# Mutating an antibody Fv against the cereblon CULT domain

The target is the CULT domain of cereblon from Drosophila willistoni: ESVFYCRYCNSSLAYCSDLFAMSKHGVQTQYCNSAGYIHETNTVYRVMTHAIGYSGEPTTEFSWFPGYQWHIILCKFCAQHVGWEFKAVQPNLTPKLFFGLAGSSVRIGK

The starting Fv, with heavy (H:) and light (L:) chains each numbered sequentially, is: VH: QVQLVQSGAEVKKPGASVKVSCKAFGYTFTEHLIHWVRQAPGQGLEWVGWIHADNGDTRYAQKFQGRVTMTRDTSISTAYMELSRLRSDDTAVYYCARLDIDGNKWSDSWGQGTMVTVSS VL: DIQMTQSPSSVSASVGDRVTIACQASQYISFLLNWYQQRPGKAPQLLIYKATSLASGVPSRFSGSGSGTDFTLTINSLQPEDFATYYCQQLFGAPWTFGGGTKLEIK

A model of the two together, with the target as the first chain:
């Protein structure tokens, strides 16, 4: 029953019941990007699609999950970066589609 | 088509309050923020705040904190802005606006504006 | 709050001229900057979103550039309908502040 909310405008983004472990670090992991920032990433099977907008084009470059393209997702209400959509570009990968919510952009509540 | 229709002009005395309405047509009201922006005569645009139409949460510019209250009624797709303890420098056109953020294709809609005049 | 400094505050130009308007943020705002055109007596209209993308129906003589803190609106080959006031607005964080505006007047 817990929900991931956009930290900036409190839009509901995803249910915590959709969390899953995409990496060996569990359902909430941290990644270091090329800018030196560490991102806490919360992987979920699905998001509330009416609350999500996309930015830019999908790409496989520098993907954290080999075999997946990624696409920046924004909060559709306030335009703040909230994470990424990941879509498999290889046929043998599971799940075929999932989302990473950036820990710095979200909070968990009821 | 998307349309925001605001209530009519208001004339108020200092110390009074005004409540401006903004009725939305042509889109799913709860899927967007409603922003309020004002413009004093001959002056630039000033962001007042927004209300989240779904959950009712608000953000206000600091100078209006404590004097402005934004609300909405989802059953009639209407947002409201109430400004209290009016001063002469609150004289302005007040606009409501919606920004539709959809990936690589953004669009906006603005109300026609509501002139609020504060004079003694 | 993020301060948006817009320059010049006014500019006088002729039809056919090229005009450049600058907008500077007091801190990093990525590409989350919109430009608006406001004709006298009318509500503002979105001109450019995400710093560089033209809104629907906006002529190609308008262009936006920049990211981070420094942004530019360029109008090539001015037309009579371009004489208006232009505002930048950051959307990086609430309050979603506007620049002070640039009034473009016919010479």
């Amino acid at each position: 029953e817990s929900v991931f909310y956009c930290r900036y405008c409190n839009s509901s983004l995803a249910y915590c019941s959709d969390l899953f472990a995409m990496s060996k670090h569990g359902v909430q992991t941290q990644y270091c990007n090329s800018a030196g920032y560490i991102h806490e990433t919360n992987t979920v099977y699905r998001v509330m699609t009416h609350a999500i907008g996309y930015s830019g084009e999908p790409t496989t470059e520098f993907s954290w999950f080999p075999g997946y393209q990624w696409h920046i997702i924004l909060c559709k209400f306030c335009a703040q970066h909230v994470g990424w959509e990941f879509k498999a570009v290889q046929p043998n990968l599971t799940p075929k589609l999932f989302f990473g919510l950036a820990g710095s952009s979200v909070r968990i509540g009821k | 088509q998307v349309q925001l229709v605001q209530s009519g002009a208001e004339v108020k005395k200092p110390g009074a309050s005004v409540k401006v309405s903004c009725k939305a047509f042509g889109y799913t009201f709860t899927e967007h923020l409603i922003h309020w922006v004002r413009q004093a005569p001959g002056q630039g645009l000033e962001w007042v705040g927004w209300i989240h139409a779904d959950n009712g949460d608000t953000r206000y510019a600091q100078k209006f904190q404590g004097r402005v209250t934004m609300t909405r009624d989802t059953s009639i797709s209407t947002a409201y802005m109430e400004l209290s303890r009016l001063r002469s420098d609150d004289t302005a056109v007040y606009y409501c606006a919606r920004l539709d953020i959809d990936g690589n294709k953004w669009s906006d809609s603005w109300g026609q504006g509501t002139m609020v005049t504060v004079s003694s | 709050d993020i301060q948006m400094t817009q320059s010049p505050s006014s500019v006088s130009a002729s039809v056919g001229d090229r005009v450049t308007i600058a907008c500077q943020a007091s801190q990093y705002i990525s590409f989350l900057l919109n430009w608006y055109q406001q004709r006298p007596g009318k509500a503002p209209q979105l001109l450019i979103y995400k710093a560089t993308s033209l809104a629907s129906g906006v002529p190609s003589r308008f262009s936006g550039s920049g990211s981070g803190t420094d942004f530019t609106l360029t109008i090539n080959s001015l037309q009579p309908e371009d004489f208006a006031t232009y505002y930048c607005q950051q959307l990086f964080g609430a309050p979603w502040t506007f620049g002070g505006g640039t009034k473009l007047e016919i010479k």

All structures and binding changes here come from computational prediction, not from measurement.

## Step 1: N to T at position H:104, G to N at position L:93

With these mutations in CDR-H3 and CDR-L3, would the complex be more or less stable? It is predicted to be slightly less stable, so the starting design remains the parent, the best design so far.

H:N104 hydrogen bonds to the backbone of target G56, whereas threonine finds no lasting contact. L:N93 only grazes target Y8 and Q80. The lost bond may outweigh the new packing of H:I101 against target L74, but neither mutation is tested alone.

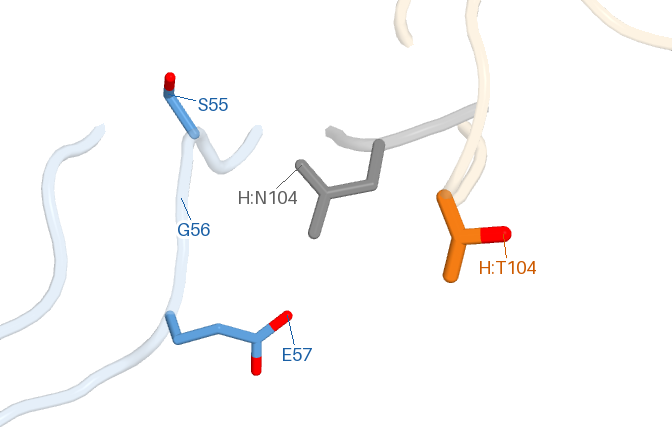
N to T at position H:104 is shown with the old side chain in gray, the new one in orange, and target S55, G56 and E57 in blue. In every panel, a dashed line is a polar contact in that particular model; the text follows the consensus of the predictions, so the two can differ.

## Step 2: H to R at position H:52, D to M at position H:108, F to Q at position L:92

Does predicted binding drop for this variant? Yes, it drops sharply, and the parent stays.

In the parent, H:H52 of CDR-H2 lies against target C9, S11 and F77 and hydrogen bonds to S11. L:F92 bonds to target Q80 through its backbone, and H:D108 has no stable contact. A long, charged arginine may fit the histidine's site poorly, but the variant cannot be placed reliably on the target, so the cause is uncertain.

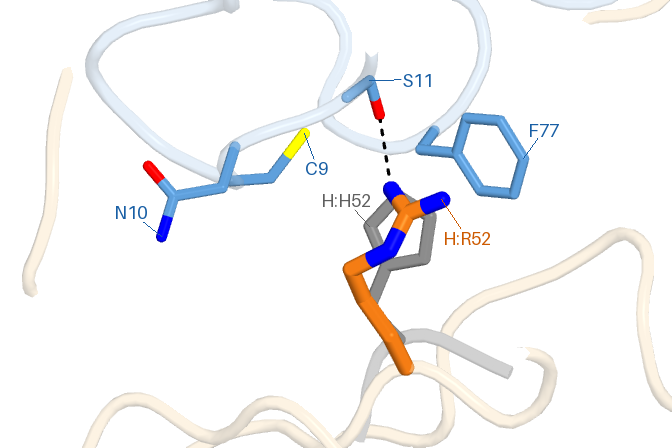
H to R at position H:52 is shown with target C9, N10, S11 and F77.

## Step 3: D to E at position H:54, N to T at position H:104, F to Y at position L:92

Do these mutations loosen the binder's hold? No, the predicted hold becomes firmer, and all three pass into the new parent.

H:D54 in CDR-H2 has no steady partner, but glutamate, one carbon longer, hydrogen bonds to target H50 and rests against target F77. H:E31 also gains a salt bridge to target K76. L:Y92 keeps the backbone bond to target Q80, while H:T104 again gives up the bond to target G56. The glutamate's reach is a plausible contributor, though it is not isolated.

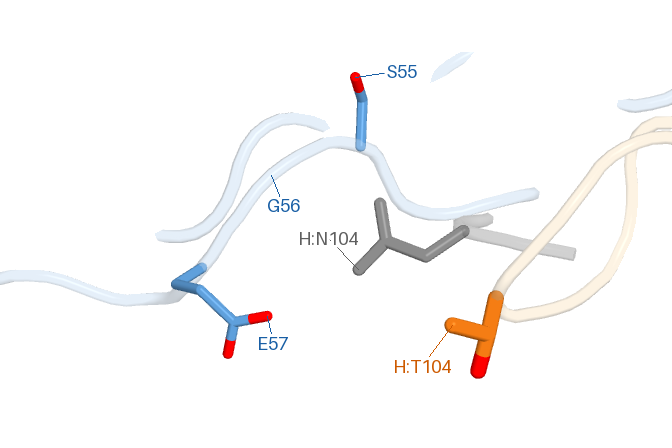
N to T at position H:104 is shown with target S55, G56 and E57.

## Step 4: H to N at position H:52, L to N at position L:91, G to N at position L:93

Is the variant with three new asparagines predicted to be the better binder? No, it is predicted to be far worse, and it is discarded.

The parent's H:H52 touches target C9 and F77 and bonds to target S11, while L:L91 and L:G93 in CDR-L3 only brush the surface around target Q80. No trustworthy pose emerges for the variant, so contacts cannot show whether one mutation or the combination is responsible.

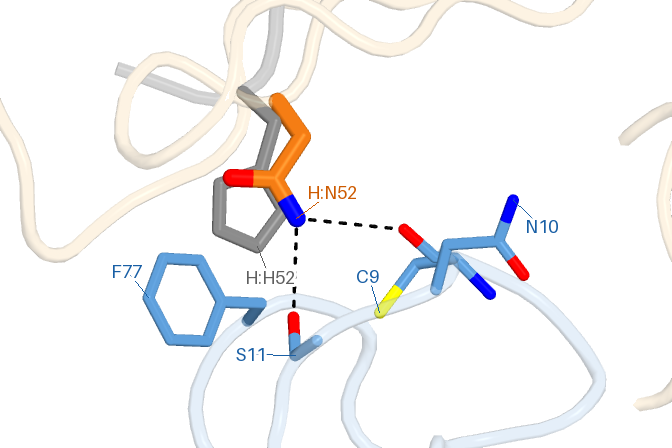
H to N at position H:52 is shown with target C9, N10, S11 and F77.

## Step 5: G to N at position L:93, P to I at position L:95

How does this CDR-L3 variant fare against the parent? It fares far better in the prediction and becomes the parent.

Where glycine only skims target Q80, L:N93 bonds to it through the backbone and packs against target Y8. Its neighbor L:A94 gains packing on target Y8 and C78, while L:Y92 loses its bond to Q80 and L:W96 leaves C78. Neither residue at L:95 makes a steady contact. Because proline restricts the backbone, its removal may let the loop settle differently against the target.

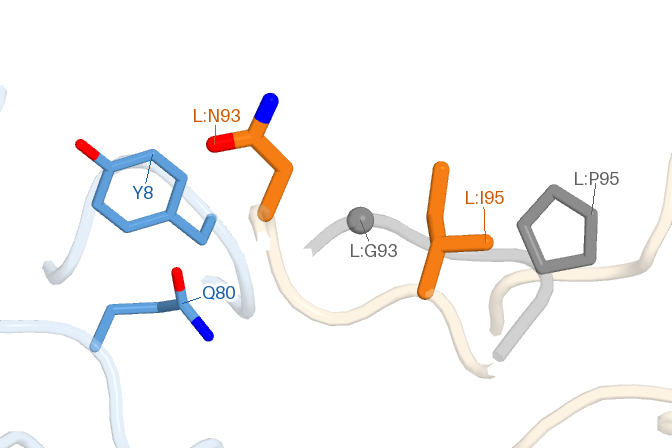
G to N at position L:93 and P to I at position L:95 are shown with target Y8 and Q80.

## Step 6: H to N at position H:52, D to E at position H:102, S to G at position L:30

Do these mutations bring a gain in affinity? Yes, predicted affinity improves, and all three are carried forward.

H:N52 trades the histidine's bond to target S11 for one to the backbone of target C9, and still touches target F77. H:E54 switches from target H50 to the side chain and backbone of target S12, and H:L33 gains packing on C9. H:E102 preserves the salt bridge to target K76, while L:30 has no steady contact either way. The smaller asparagine may let CDR-H2 sit more snugly. It is at least tolerated here, despite its presence in step 4.

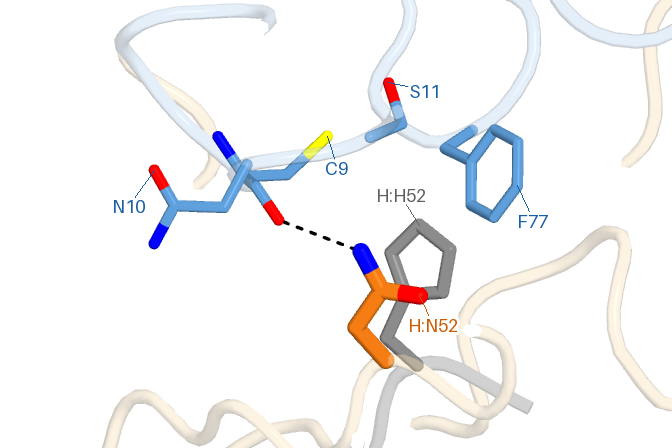
H to N at position H:52 is shown with target C9, N10, S11 and F77.

## Step 7: E to D at position H:54, D to N at position H:57, N to L at position L:93

Would these mutations make the complex more or less stable? The modelled complex is slightly less stable, so the parent stands.

The shorter H:D54 keeps target F77 but loses the bonds to target S12. H:N57 rests against target N10 without the aspartate's hydrogen bond. L:L93 reproduces the asparagine's contacts with target Y8 and Q80. The losses in CDR-H2 may explain the dip, perhaps softened by new bonds from H:E31 to target H50 and from H:N52 to target S11.

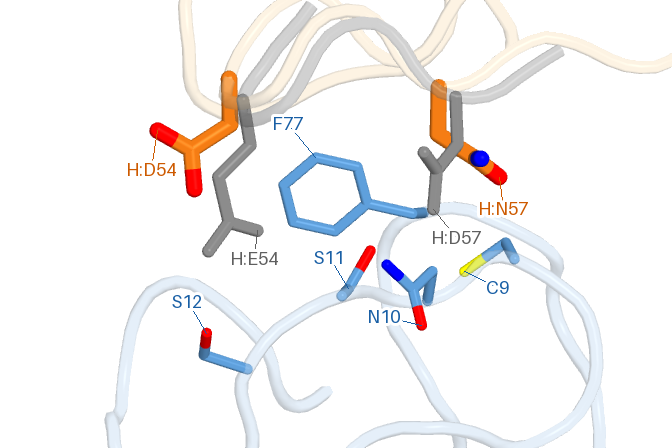
E to D at position H:54 and D to N at position H:57 are shown with target C9, N10, S11, S12 and F77.

## Step 8: E to H at position H:54, L to F at position H:99, I to E at position H:101

Does binding fall with this set? Yes, predicted binding falls steeply, and none is kept.

In the parent's CDR-H3, H:I101 packs against target K76 and A79, and H:L99 lightly touches target K76 and F77. H:E54 bonds to target S12. Putting a charge in place of nonpolar packing could be costly, as could crowding from phenylalanine, but there is no dependable pose to confirm either idea.

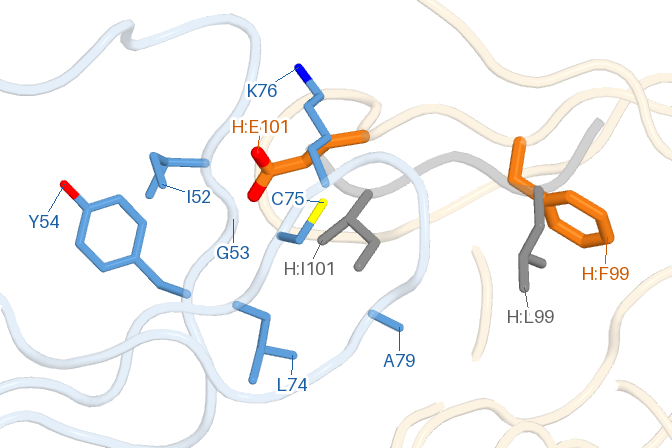
I to E at position H:101 and L to F at position H:99 are shown with target residues including L74, C75, K76 and A79.

## Step 9: E to D at position H:54, N to G at position L:93

Does restoring these two starting residues weaken the hold? No, the predicted hold is about the same, and the parent is retained.

H:D54 loses the bonds to target S12. L:G93 loses the packing on target Y8 but keeps the backbone bond to target Q80. Elsewhere, H:R59 releases Y8, while H:H32, H:N52 and H:I101 gain contacts. The asparagine side chain thus seems dispensable here, which suggests that replacing the proline matters in step 5.

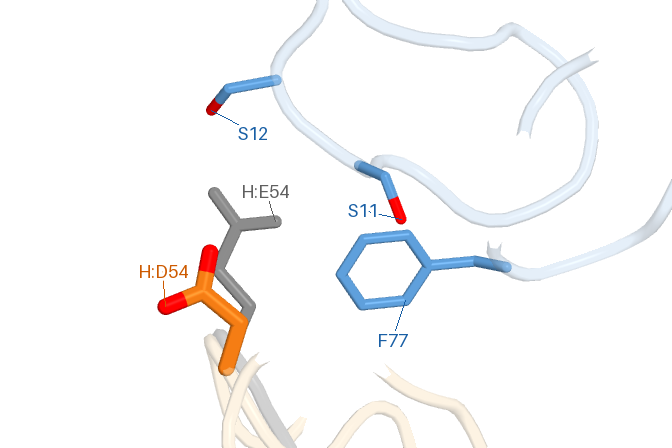
E to D at position H:54 is shown with target S11, S12 and F77.

## Step 10: T to N at position H:104, L to N at position L:91, I to L at position L:95

Is this variant predicted to bind better? No, it is predicted to bind worse and is set aside.

In this parent, H:T104 packs against target Y54, and H:G103 pairs with the same residue backbone to backbone. Both contacts vanish in the variant, as does the bond from H:E54 to the side chain of target S12. L:N91 adds a bond to the backbone of target C78, and L:L95 has no steady partner. Losing Y54 is a plausible cause, although an indirect effect from L:95 remains possible.

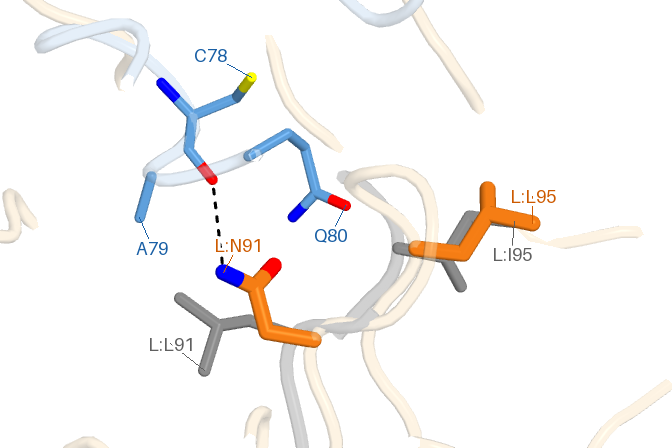
L to N at position L:91 and I to L at position L:95 are shown with target C78, A79 and Q80.

## Step 11: E to T at position H:54, G to N at position H:103

How does this pair compare with the parent? It is predicted to fare about equally, so the parent is unchanged.

H:T54 gives up the bonds to target S12 and only grazes target F77, which suggests that the glutamate's contacts add little in this setting. H:N103 keeps the glycine's bond to target Y54, a backbone interaction that different side chains can support.

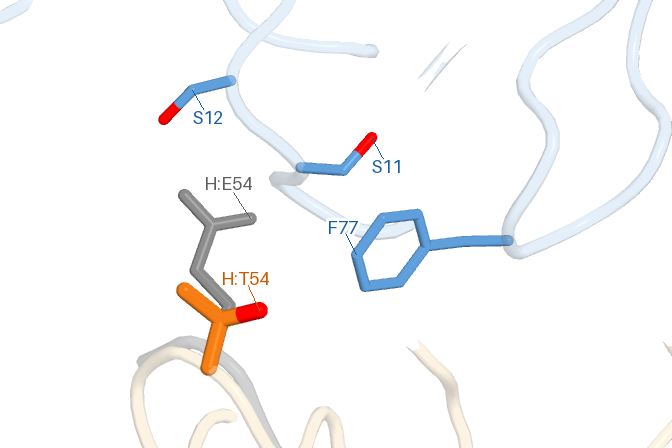
E to T at position H:54 is shown with target S11, S12 and F77.

## Step 12: H to M at position H:32, N to I at position H:52

Do these two nonpolar replacements raise affinity? No, they greatly reduce predicted affinity, and both are dropped.

H:H32 in CDR-H1 only brushes target K76 and F77, while H:N52 bonds to the backbone of target C9 and touches F77. Isoleucine's branched side chain cannot hydrogen bond and may suit that site poorly. The variant's pose is too uncertain to check this or to clear the methionine.

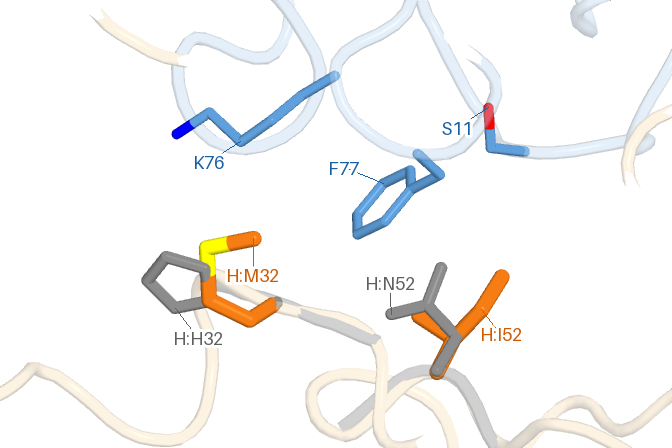
N to I at position H:52 and H to M at position H:32 are shown with target S11, K76 and F77, with the old binder laid onto the new pose.

## Step 13: A to P at position H:53, L to R at position L:32, A to G at position L:94

Would the complex gain or lose stability with these mutations? It is predicted to be much less stable, and the parent stays.

L:L32 in CDR-L1 only skims target A79 and Q80. Arginine packs against both, and bonds to Q80 and the backbones of target C78 and A79. However, L:G94 loses the alanine's packing on target Y8 and C78, and the binder adopts a different pose. H:P53 makes no steady contact but may strain CDR-H2. New bonds at one site need not improve the interface as a whole.

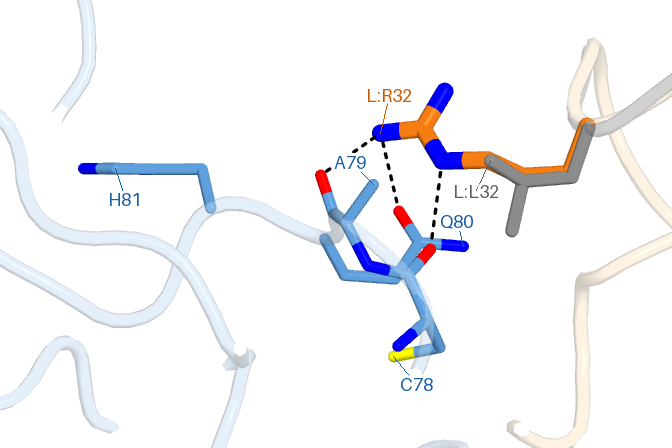
L to R at position L:32 is shown with target C78, A79, Q80 and H81, with the old binder laid onto the new pose.

## Step 14: G to S at position L:30, L to N at position L:91

Does binding drop with these light-chain mutations? No, predicted binding holds about steady, and the parent is kept.

Neither residue at L:30 engages the target, and L:N91 retains the leucine's backbone bond to target Q80. H:I101 gains contacts with target L74 and K76 without evident benefit. Asparagine at L:91 therefore seems unlikely to explain step 10 by itself.

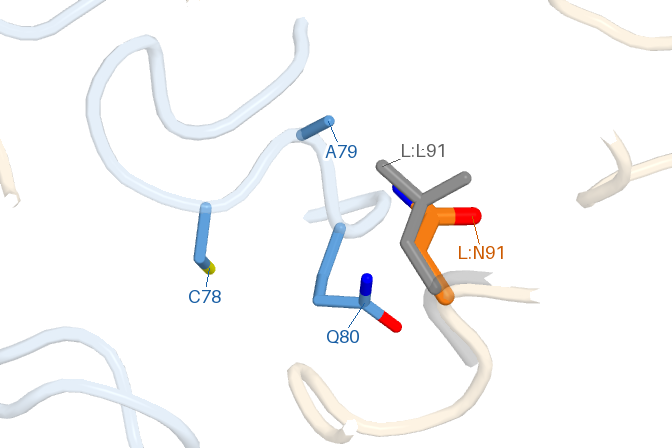
L to N at position L:91 is shown with target C78, A79 and Q80.

## Step 15: E to D at position H:102, T to S at position H:104, I to V at position L:29

Does trimming a carbon from each side chain reduce the hold? Yes, the predicted hold is reduced, and the parent remains.

H:D102 keeps the salt bridge to target K76, and L:29 has no steady contact before or after. H:S104 loses the threonine's packing on target Y54, H:G103 loses its backbone bond there, and H:E54 loses a bond to target S12. Since steps 9 and 11 give up S12 at no clear cost, Y54 is the likelier explanation, as in step 10.

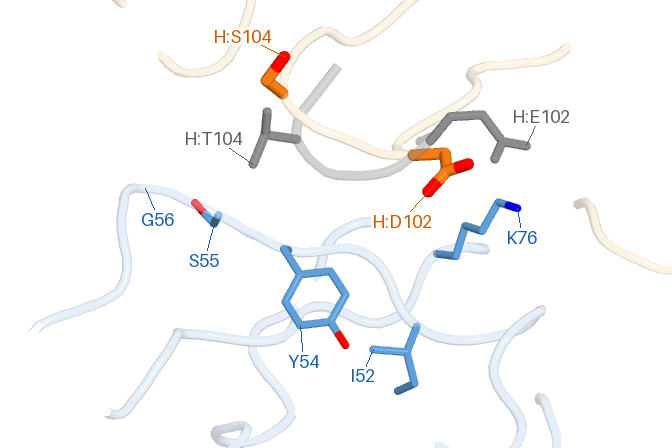
E to D at position H:102 and T to S at position H:104 are shown with target I52, Y54, S55, G56 and K76.

## The resulting design and what the target wants

The best design comes from step 6 and is predicted to bind far better than the start. It carries H:N52, H:E54, H:E102, H:T104, L:G30, L:Y92, L:N93 and L:I95.

Its sequence is: VH: QVQLVQSGAEVKKPGASVKVSCKAFGYTFTEHLIHWVRQAPGQGLEWVGWINAENGDTRYAQKFQGRVTMTRDTSISTAYMELSRLRSDDTAVYYCARLDIEGTKWSDSWGQGTMVTVSS VL: DIQMTQSPSSVSASVGDRVTIACQASQYIGFLLNWYQQRPGKAPQLLIYKATSLASGVPSRFSGSGSGTDFTLTINSLQPEDFATYYCQQLYNAIWTFGGGTKLEIK

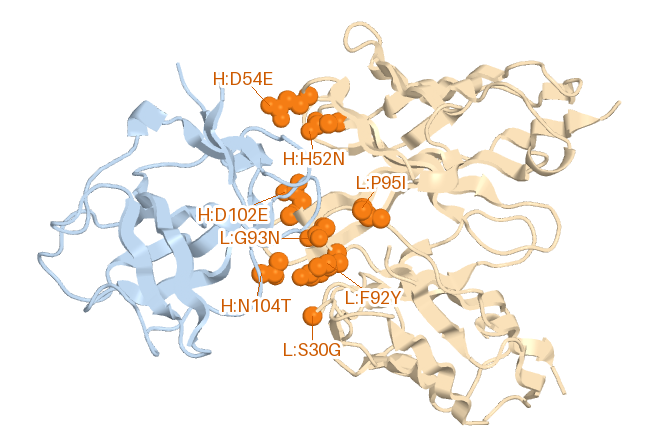
The whole final complex is shown with the target in pale blue, the binder in pale orange, and side chains that differ from the start as orange spheres.

The predictions favor nonpolar packing on target C9 and the K76 to A79 loop, supplied by H:L33, H:W50, H:I101 and H:W106, though none is tested alone. Beside this, they favor compact polar side chains such as H:N52 and H:D57 that hydrogen bond to target C9 and N10. In CDR-H3, either acid at H:102 pairs with target K76, and threonine at H:104 appears useful once it can pack against target Y54.

In CDR-L3, the favored arrangement has isoleucine in place of proline at L:95, alanine at L:94 against target Y8 and C78, and backbone bonds from L:91 and L:93 to target Q80. Side-chain identity seems to matter less at those last two positions, and at H:54, H:103 and L:30.

The predictions disfavor combinations containing arginine or isoleucine at H:52, glutamate at H:101 with phenylalanine at H:99, or arginine at L:32 with proline at H:53 and glycine at L:94. They also disfavor asparagines at H:52, L:91 and L:93 together while L:95 is still proline. Every step changes several residues, so these warnings apply most firmly to the combinations tried.